The site on DltR, a transcriptional regulatory protein from Lactococcus lactis, posed a mixed chemical problem. Exposed hydrophobic side chains on its helices lay beside polar loops and charges of both signs, so a binder had to cover a greasy surface without stranding the polar groups around it.

Target sequence: MKKILIADDDRAILTLLSYNFRQNDYEVTIVSDGKKAYDKARKNPFDLLLLDLMMPEYSGIEVTQKLRKEGNFTPILILTARDDDEMKLTGLSAGSDEYLDKTTPMKEIIVRADALIRRNQMYNQAPSETVSN

Starting minibinder, 83 residues: MDKEARKLFKIFLKVIEELLDTDDPEEHKKLLKKLKKAKENLINYVIKKYGKESTEAKRLGENLDEYYTVMKAVVKEINEANQ

Modelled complex:
Amino acid sequence: MKKILIADDDRAILTLLSYNFRQNDYEVTIVSDGKKAYDKARKNPFDLLLLDLMMPEYSGIEVTQKLRKEGNFTPILILTARDDDEMKLTGLSAGSDEYLDKTTPMKEIIVRADALIRRNQMYNQAPSETVSN
Amino acid sequence: MDKEARKLFKIFLKVIEELLDTDDPEEHKKLLKKLKKAKENLINYVIKKYGKESTEAKRLGENLDEYYTVMKAVVKEINEANQ
């Protein structure tokens, strides 16, 4: 079962996202601020982190930067209600794998989440990091 | 999404939060009606600004319809847990 961490300080968004991801066979963990997101992500294996941009304590960008600095490359999808293109570029430059608007249809969010997980699984199976016969 | 559309979306989300803060079936009925109106207000604004056939209006409309349907299911689950 695919494991997702969803971080957003908006209870409505958490409810909507968690319901839809559970309906698509995800094991969902939710947190309501960036520090909890960072702490959970570094202590537990997730297949995907779905992070709001603007959260208490740490932003989604700050969580991303901290994880990447520590060598954690768990796939990260940032969701935001912002329409600021500079914040989208900043998020991608910080090491997030995808940056989407919160108005993105749920079917598309899930398809993109699945694609990021599959791509990461292919990367982790690359022979360059393992000795094999 | 522009500033006014984001304001209307926040109103929609706030009604969802109000729905989650009560388990009273009569309040759920009132709040679901309020949620549907908040959805319609946002959809109508985006249609007026961008056009009915715009990508913005179609994507938002489909998304808000799905969210409204999810909240009806969530409310049903809450009411069933309380019987």

Binder helix 1 lay against target R11, A12, I13, T15 and L16. Binder helix 3 ran from target T103, P105, M106 and E108 across to L16 and Y19. A script chose the edits, making each mutant from the best design so far, which I call the working design. Every structure and binding outcome here was predicted by computer, and none was measured.

### Mutant 1: R59H/Y67I

On helix 3, binder R59 touched target P105 and formed a salt bridge with E108, while binder Y67 covered target L16 and M106. The predicted call on R59H/Y67I was far worse. H59 had no stable contact, I67 reached only target L16, and binder V70 and V74 lost packing too. Losing either the charge pair or the aromatic bulk could have been responsible.

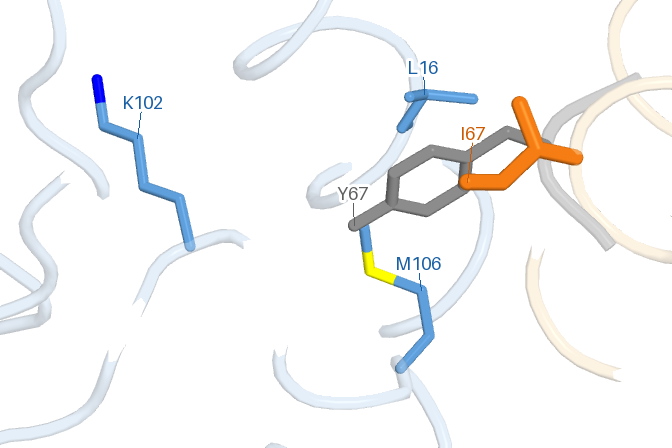
Y67I near target L16, K102 and M106, with the old side chain in gray, the new one in orange and target residues in blue. Dashes in these pictures mark polar contacts in a single prediction; the text goes by what most predictions agree on, which may be fewer bonds.

### Mutant 2: R6K/R59Y

Binder R6 on helix 1 paired with target D83, as R59 did with target E108. Our model suggested that R6K/R59Y hindered recognition of the target. K6 only grazed target A81, R82 and D83, and Y59 retained just target P105. Both salt bridges were gone, a likely cause, even though lysine kept the positive charge at position 6.

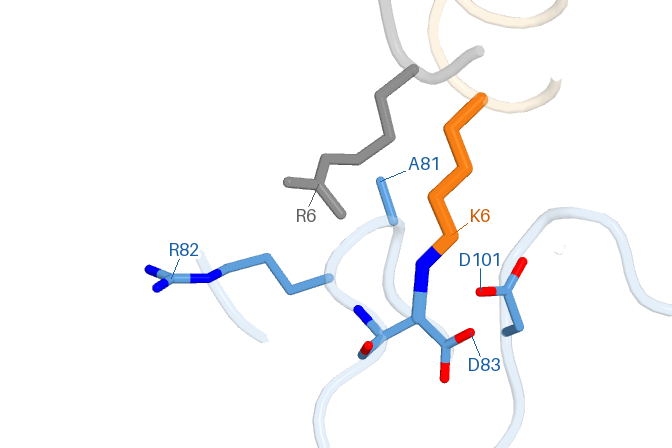
R6K beside target A81, R82, D83 and D101.

### Mutant 3: N63A/V74F

On helix 3, binder N63 hydrogen-bonded to the target T103 backbone and touched P105, while binder V74 met target Y19. Our calculations indicated that N63A/V74F was roughly neutral toward complex formation. A63 rested against target T103 and P105, and F74 found no lasting partner. New contacts from binder M1 and F9 to target A81, D101 and K102 may have offset the losses. Neither edit was kept.

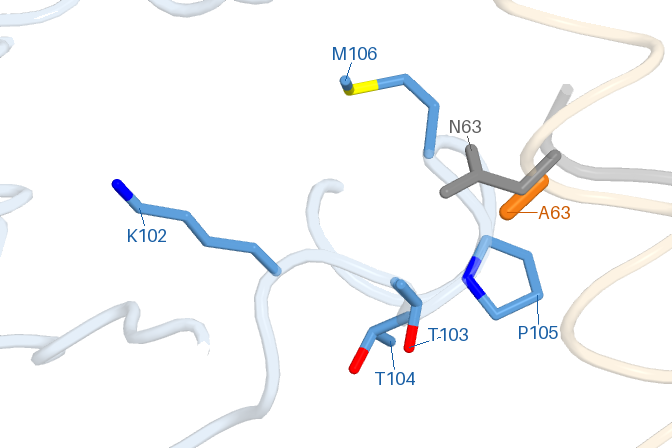
N63A beside the target stretch from K102 to M106.

### Mutant 4: L13V/L20I/E77M

On helix 1, binder L13 contacted target A12 and I13, and binder L20 contacted target R11 and T15. E77 on helix 3 skimmed target Y19. Scoring L13V/L20I/E77M suggested much poorer predicted binding. V13 lost target A12, I20 traded target R11 for A12, M77 stayed marginal, and binder V74 left target Y19. Beta-branched side chains suit helices less well than leucine and may also have fitted this surface poorly.

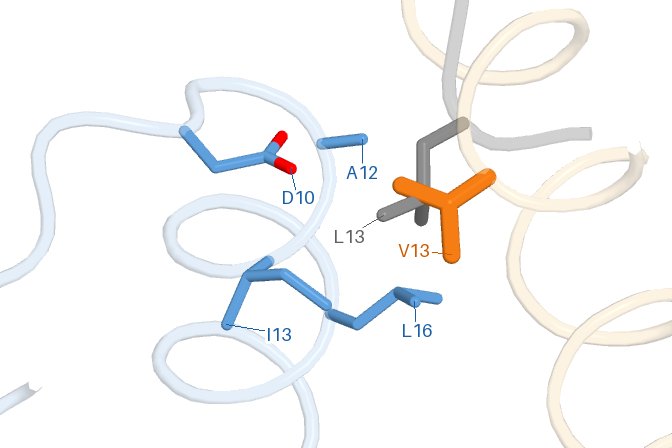
L13V with target D10, A12, I13 and L16.

### Mutant 5: D2S/L20H/L60D

Binder D2 sat in a loop without a target partner, L20 lay on target R11 and T15, and L60 on helix 3 touched target T103. The computed call on D2S/L20H/L60D was worse. H20 kept its neighbors and hydrogen-bonded to target T15, and binder E17 gained a salt bridge to target R11. However, D60 lost its contact and binder V70 left target L16, so the new polar bonds perhaps failed to repay the lost packing.

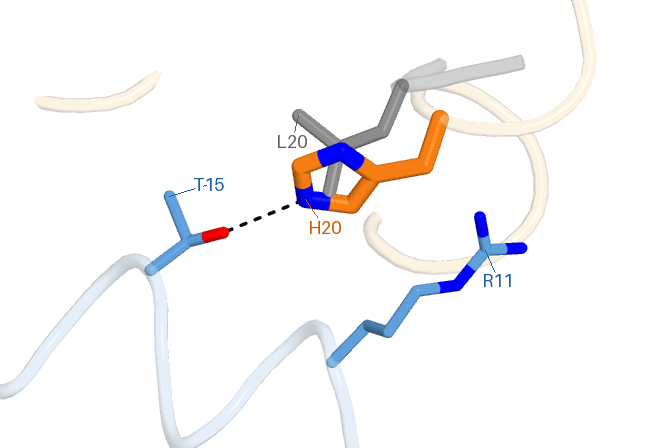
L20H beside target R11 and T15.

### Mutant 6: I16Y/L20G

Binder I16 on helix 1 nestled against target A12 and L16, a turn from where L20 met target R11 and T15. Our model suggested that I16Y/L20G severely hindered recognition. The mutant could not be placed reliably, leaving no contacts to interpret. Tyrosine might have crowded the interface, while glycine removed a side chain and could have loosened the helix.

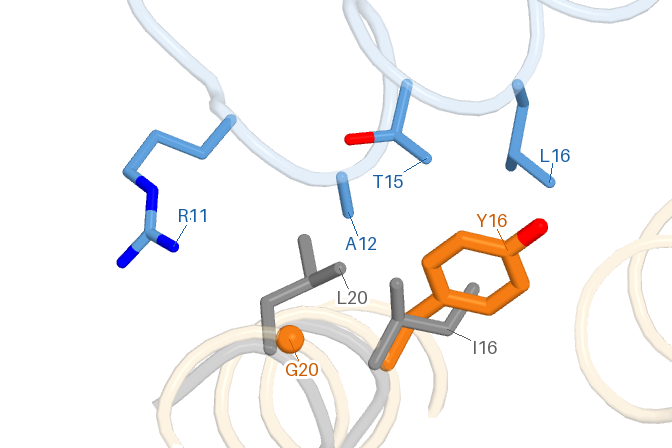
I16Y/L20G laid onto the earlier design's pose, with target R11, A12, T15 and L16.

### Mutant 7: R6L/L20M

Binder R6 supplied the salt bridge to target D83, and L20 spanned target R11 and T15. Our calculations indicated that R6L/L20M disfavored complex formation. L6 merely brushed target A81, and M20 held only target T15. Either the missing charge pair or the reduced packing could have explained the drop.

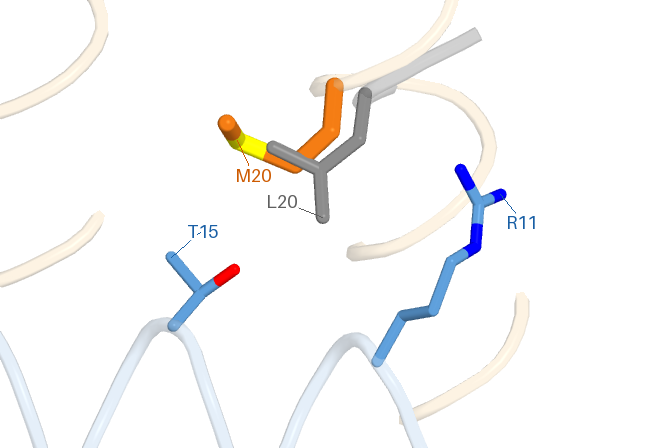
L20M with target R11 and T15.

### Mutant 8: I16V/E17Q

Binder I16 touched target A12 and L16, while neighboring E17 hardly reached target R11 and A12. Scoring I16V/E17Q suggested poorer predicted binding. V16 kept only target A12, Q17 leaned on target R11, and binder L20 gained a backbone hydrogen bond to that arginine. The lost contact with target L16 was a plausible cost, although the edits were not separated here.

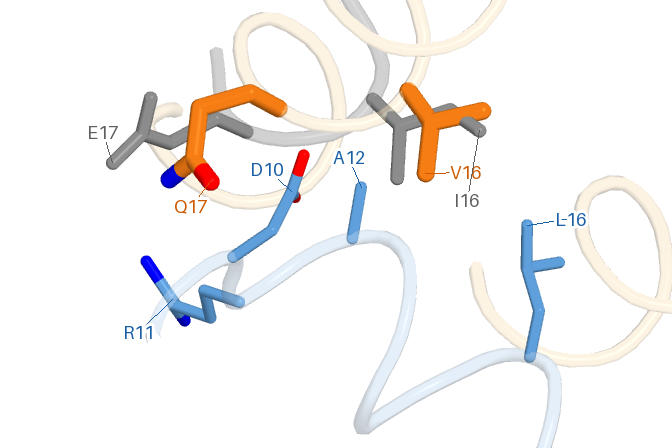
I16V/E17Q near target D10, R11, A12 and L16.

### Mutant 9: F9Y

Binder F9 on helix 1 made only glancing contact with target I13 and K102. The predicted call on F9Y was better, and it became the working design. Y9 settled against target T103. Binder E62 gained target P105, and binder N63 now touched target T103 and hydrogen-bonded to the T104 backbone, though binder L20 lost target R11. The added hydroxyl probably suited the polar loop and helped seat helix 3 against it.

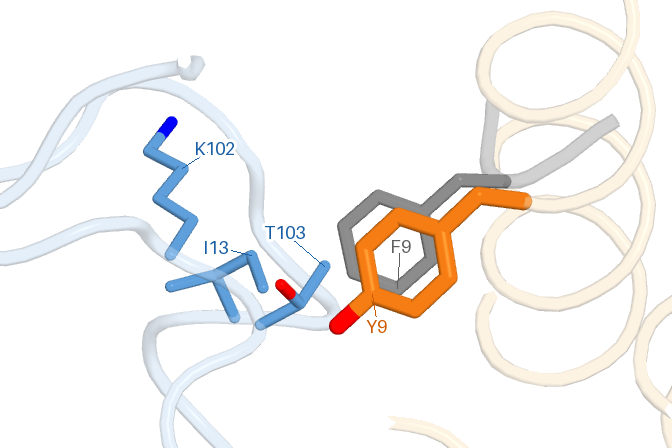
F9Y beside target I13, K102 and T103.

### Mutant 10: I16V/A57T/E66D

Binder I16 still met target A12 and L16, and A57 on helix 3 had no regular partner. Binder E66, on the same helix, touched target P105 and M106 and hydrogen-bonded to the backbone of M106 and K107. Our model suggested that I16V/A57T/E66D enhanced recognition, and all three edits were carried forward.

This time V16 retained both target A12 and L16, while T57 stayed off the interface. D66 touched target M106 and hydrogen-bonded to target N20. The shorter acid may have fitted better between those residues, but it could not be credited alone.

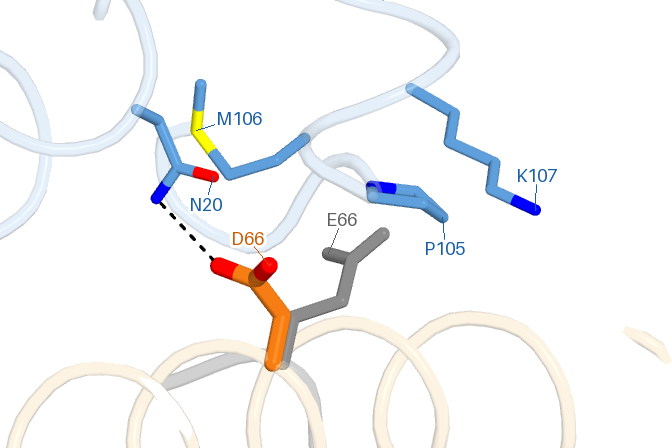
E66D among target N20, P105, M106 and K107.

### Mutant 11: E17S

Binder E17 now sat near target D10, another negative charge. Our calculations indicated that E17S was about neutral toward complex formation. S17 made a backbone hydrogen bond with target R11, which binder L20 also touched again. Repulsion from target D10 had apparently cost little, and the edit was not kept.

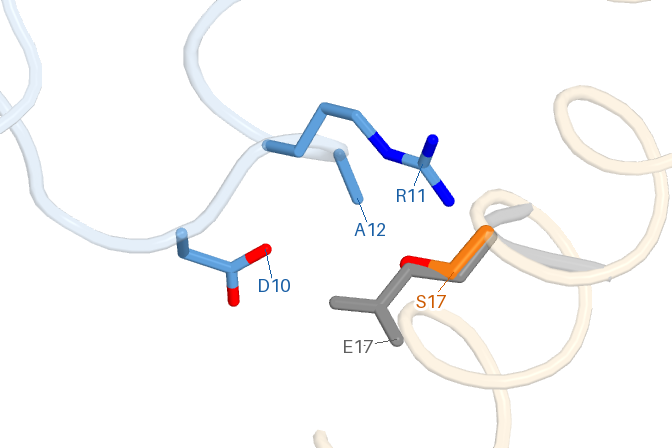
E17S near target D10, R11 and A12.

### Mutant 12: N63H/I78E

Binder N63 contacted target T103 and the T104 backbone, whereas I78, late in helix 3, had no stable contact. Scoring N63H/I78E suggested better predicted binding, and this became the working design.

H63 stayed on target T103 without the hydrogen bond, and E78 remained unengaged. Binder D66 gained a bond to the target M106 backbone, Y67 reached target A12, and L20 regained target R11, while binder M1 and L13 lost packing. The gain may have come from this reseating, to which either edit could have contributed.

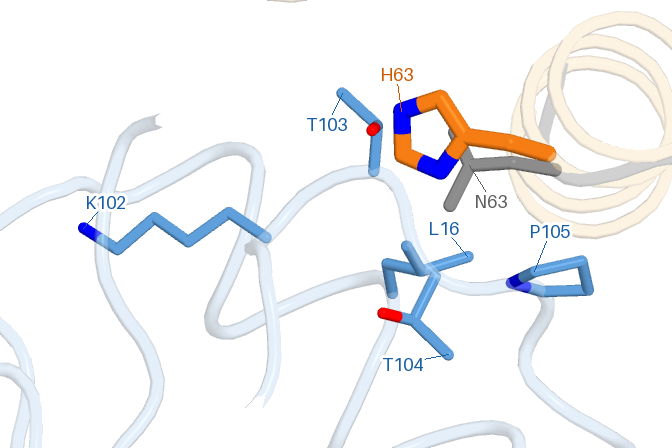
N63H with target L16 and the loop from K102 to P105.

### Mutant 13: E17Q

In this working design, binder E17 formed a salt bridge with target R11 while still lying near target D10. The computed call on E17Q was no real difference. Q17 hydrogen-bonded to target D10 instead. Removing the charge gave up both an attraction and a repulsion, which plausibly balanced out, and E17 stayed.

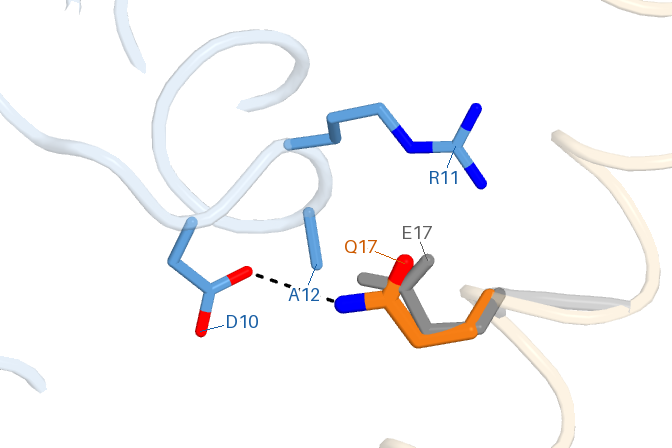
E17Q beside target D10, R11 and A12.

### Mutant 14: D66N

Binder D66 lay against target M106 and hydrogen-bonded to its backbone. Our model suggested that D66N hindered recognition. N66 bonded to target N20 instead, and binder V70 lost target T15. The two side chains are nearly the same size, which pointed to the carboxylate. Target M106 begins a helix, where exposed backbone NH groups generally welcome a negatively charged acceptor.

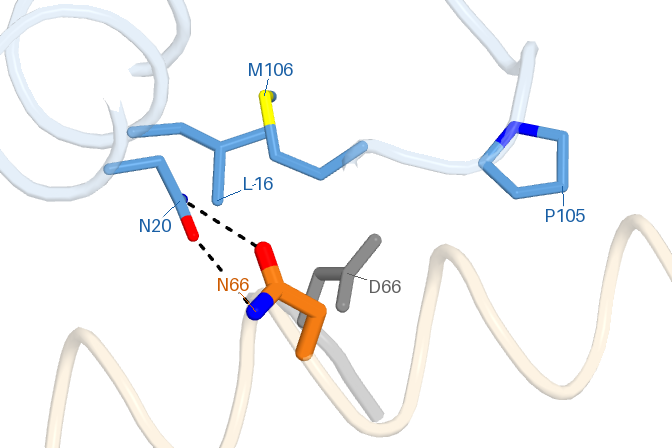
D66N with target L16, N20, P105 and M106.

### Mutant 15: H63L

Binder H63 rested on target T103. Our calculations indicated that H63L disfavored complex formation. L63 still touched that threonine, but binder Y67 lost a hydrogen bond to the target I13 backbone. The local contact did not explain the drop, though the flat, polar imidazole may have positioned helix 3 better than leucine did.

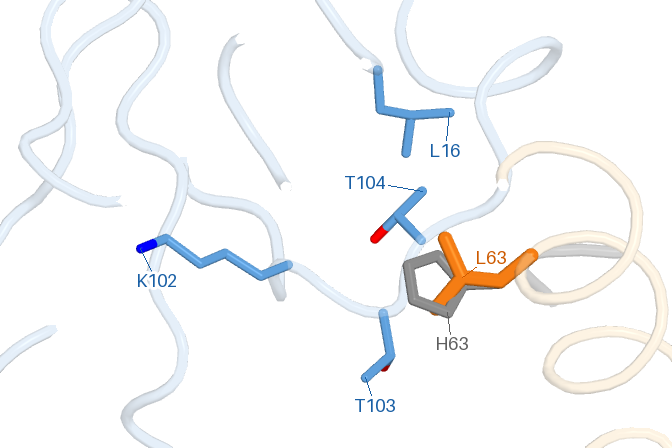
H63L near target L16, K102, T103 and T104.

### Mutant 16: D66F

This edit put an aromatic ring where binder D66 bonded to the target M106 backbone. Scoring D66F suggested much poorer predicted binding. F66 touched target N20 and M106 but could not supply the hydrogen bond. Binder Y67 lost target A12 and its bond to I13, and V70 lost target T15. Binder M1 and L13 recovered their packing, which apparently could not make up for the disruption along helix 3.

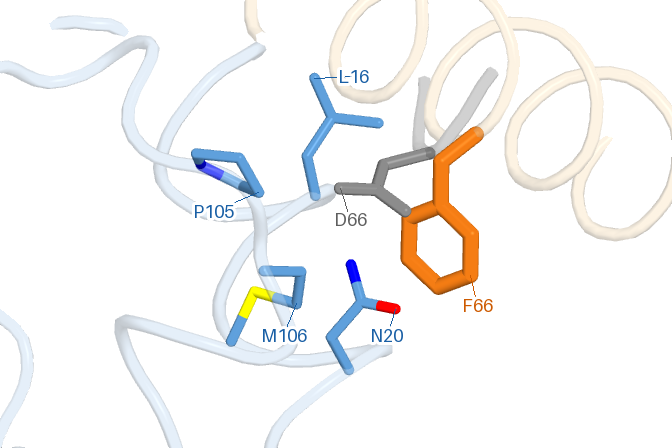
D66F among target L16, N20, P105 and M106.

### Mutant 17: Y9T/L20M/D66E

Binder Y9, L20 and D66 engaged target T103, R11 and M106, respectively. The predicted call on Y9T/L20M/D66E was far worse. No trustworthy arrangement of the complex emerged. Earlier working designs had accommodated E66, so losing the ring at position 9, or disturbing several contacts together, seemed a likelier cause than glutamate alone.

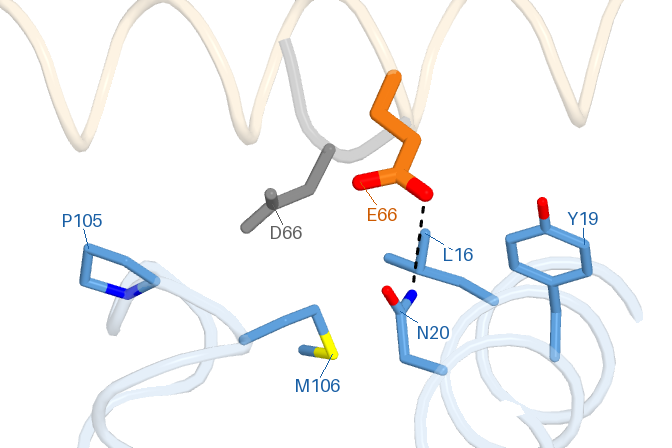
D66E with target L16, Y19, N20, P105 and M106.

### Mutant 18: K39F

Binder K39 sat on helix 2 with no persistent target contact. Our model suggested that K39F did not appreciably affect recognition. F39 found no partner either, presumably because it was too far from the site, and the edit was not kept.

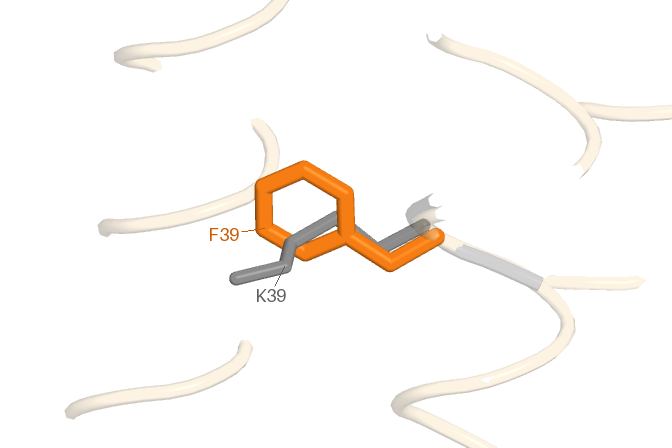
K39F, with no target residue close enough to be drawn.

### Mutant 19: L20S/R59I/D66Y

Binder L20 touched target R11, R59 engaged target P105 and E108, and D66 held the target M106 backbone. Our calculations indicated that L20S/R59I/D66Y strongly disfavored complex formation. The binder's placement was too uncertain to read contacts from. Removing a hydrophobic contact, a salt bridge and the carboxylate together probably left too little to orient it.

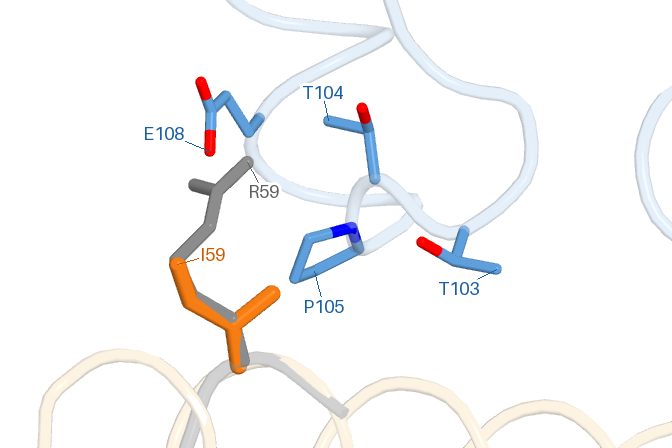
R59I laid onto the earlier design's pose, with target T103, T104, P105 and E108.

### The resulting design

The best design overall was mutant 12, which carried F9Y/I16V/A57T/N63H/E66D/I78E. It was predicted to bind far better than the start, with a confidently modelled interface.

Final sequence: MDKEARKLYKIFLKVVEELLDTDDPEEHKKLLKKLKKAKENLINYVIKKYGKESTETKRLGEHLDDYYTVMKAVVKEENEANQ

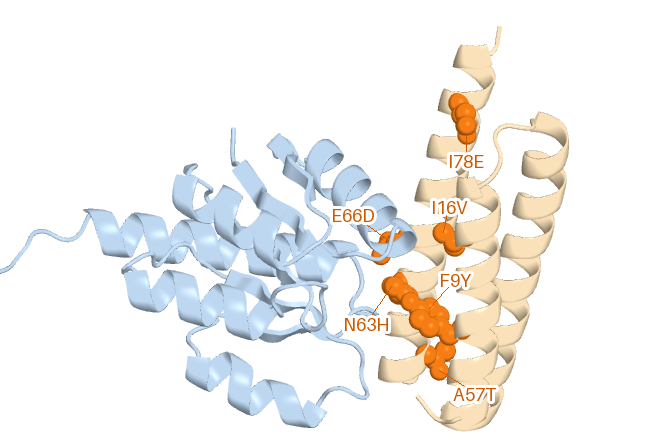
The whole final complex, with the target in pale blue, the binder in pale orange and side chains that differ from the start as orange spheres.

The clearest preferences came from single edits. The predictions favored tyrosine over phenylalanine at binder position 9 and histidine over leucine at 63, both against target T103. At position 66 they favored aspartate, facing the target M106 backbone, over a neutral amide and especially over an aromatic ring.

The modelled hydrophobic center consisted of binder Y67 on target A12, I13 and L16, binder V70 on target T15, L16 and Y19, and binder A73 on target Y19. Combined edits gave weaker support for keeping tyrosine at 67, a modest aliphatic side chain at 16, leucine at 20 beside target R11, and arginine at 59 opposite target E108. Binder D21 also paired with target R11 but was never varied, while positions 17 and 39 tolerated the single edits tried.

The predictions therefore favored a hydrophobic center flanked by well-placed polar groups. They argued against removing the acid at 66 and, less certainly, against replacing L20 or R59, since every mutant that did so fared worse.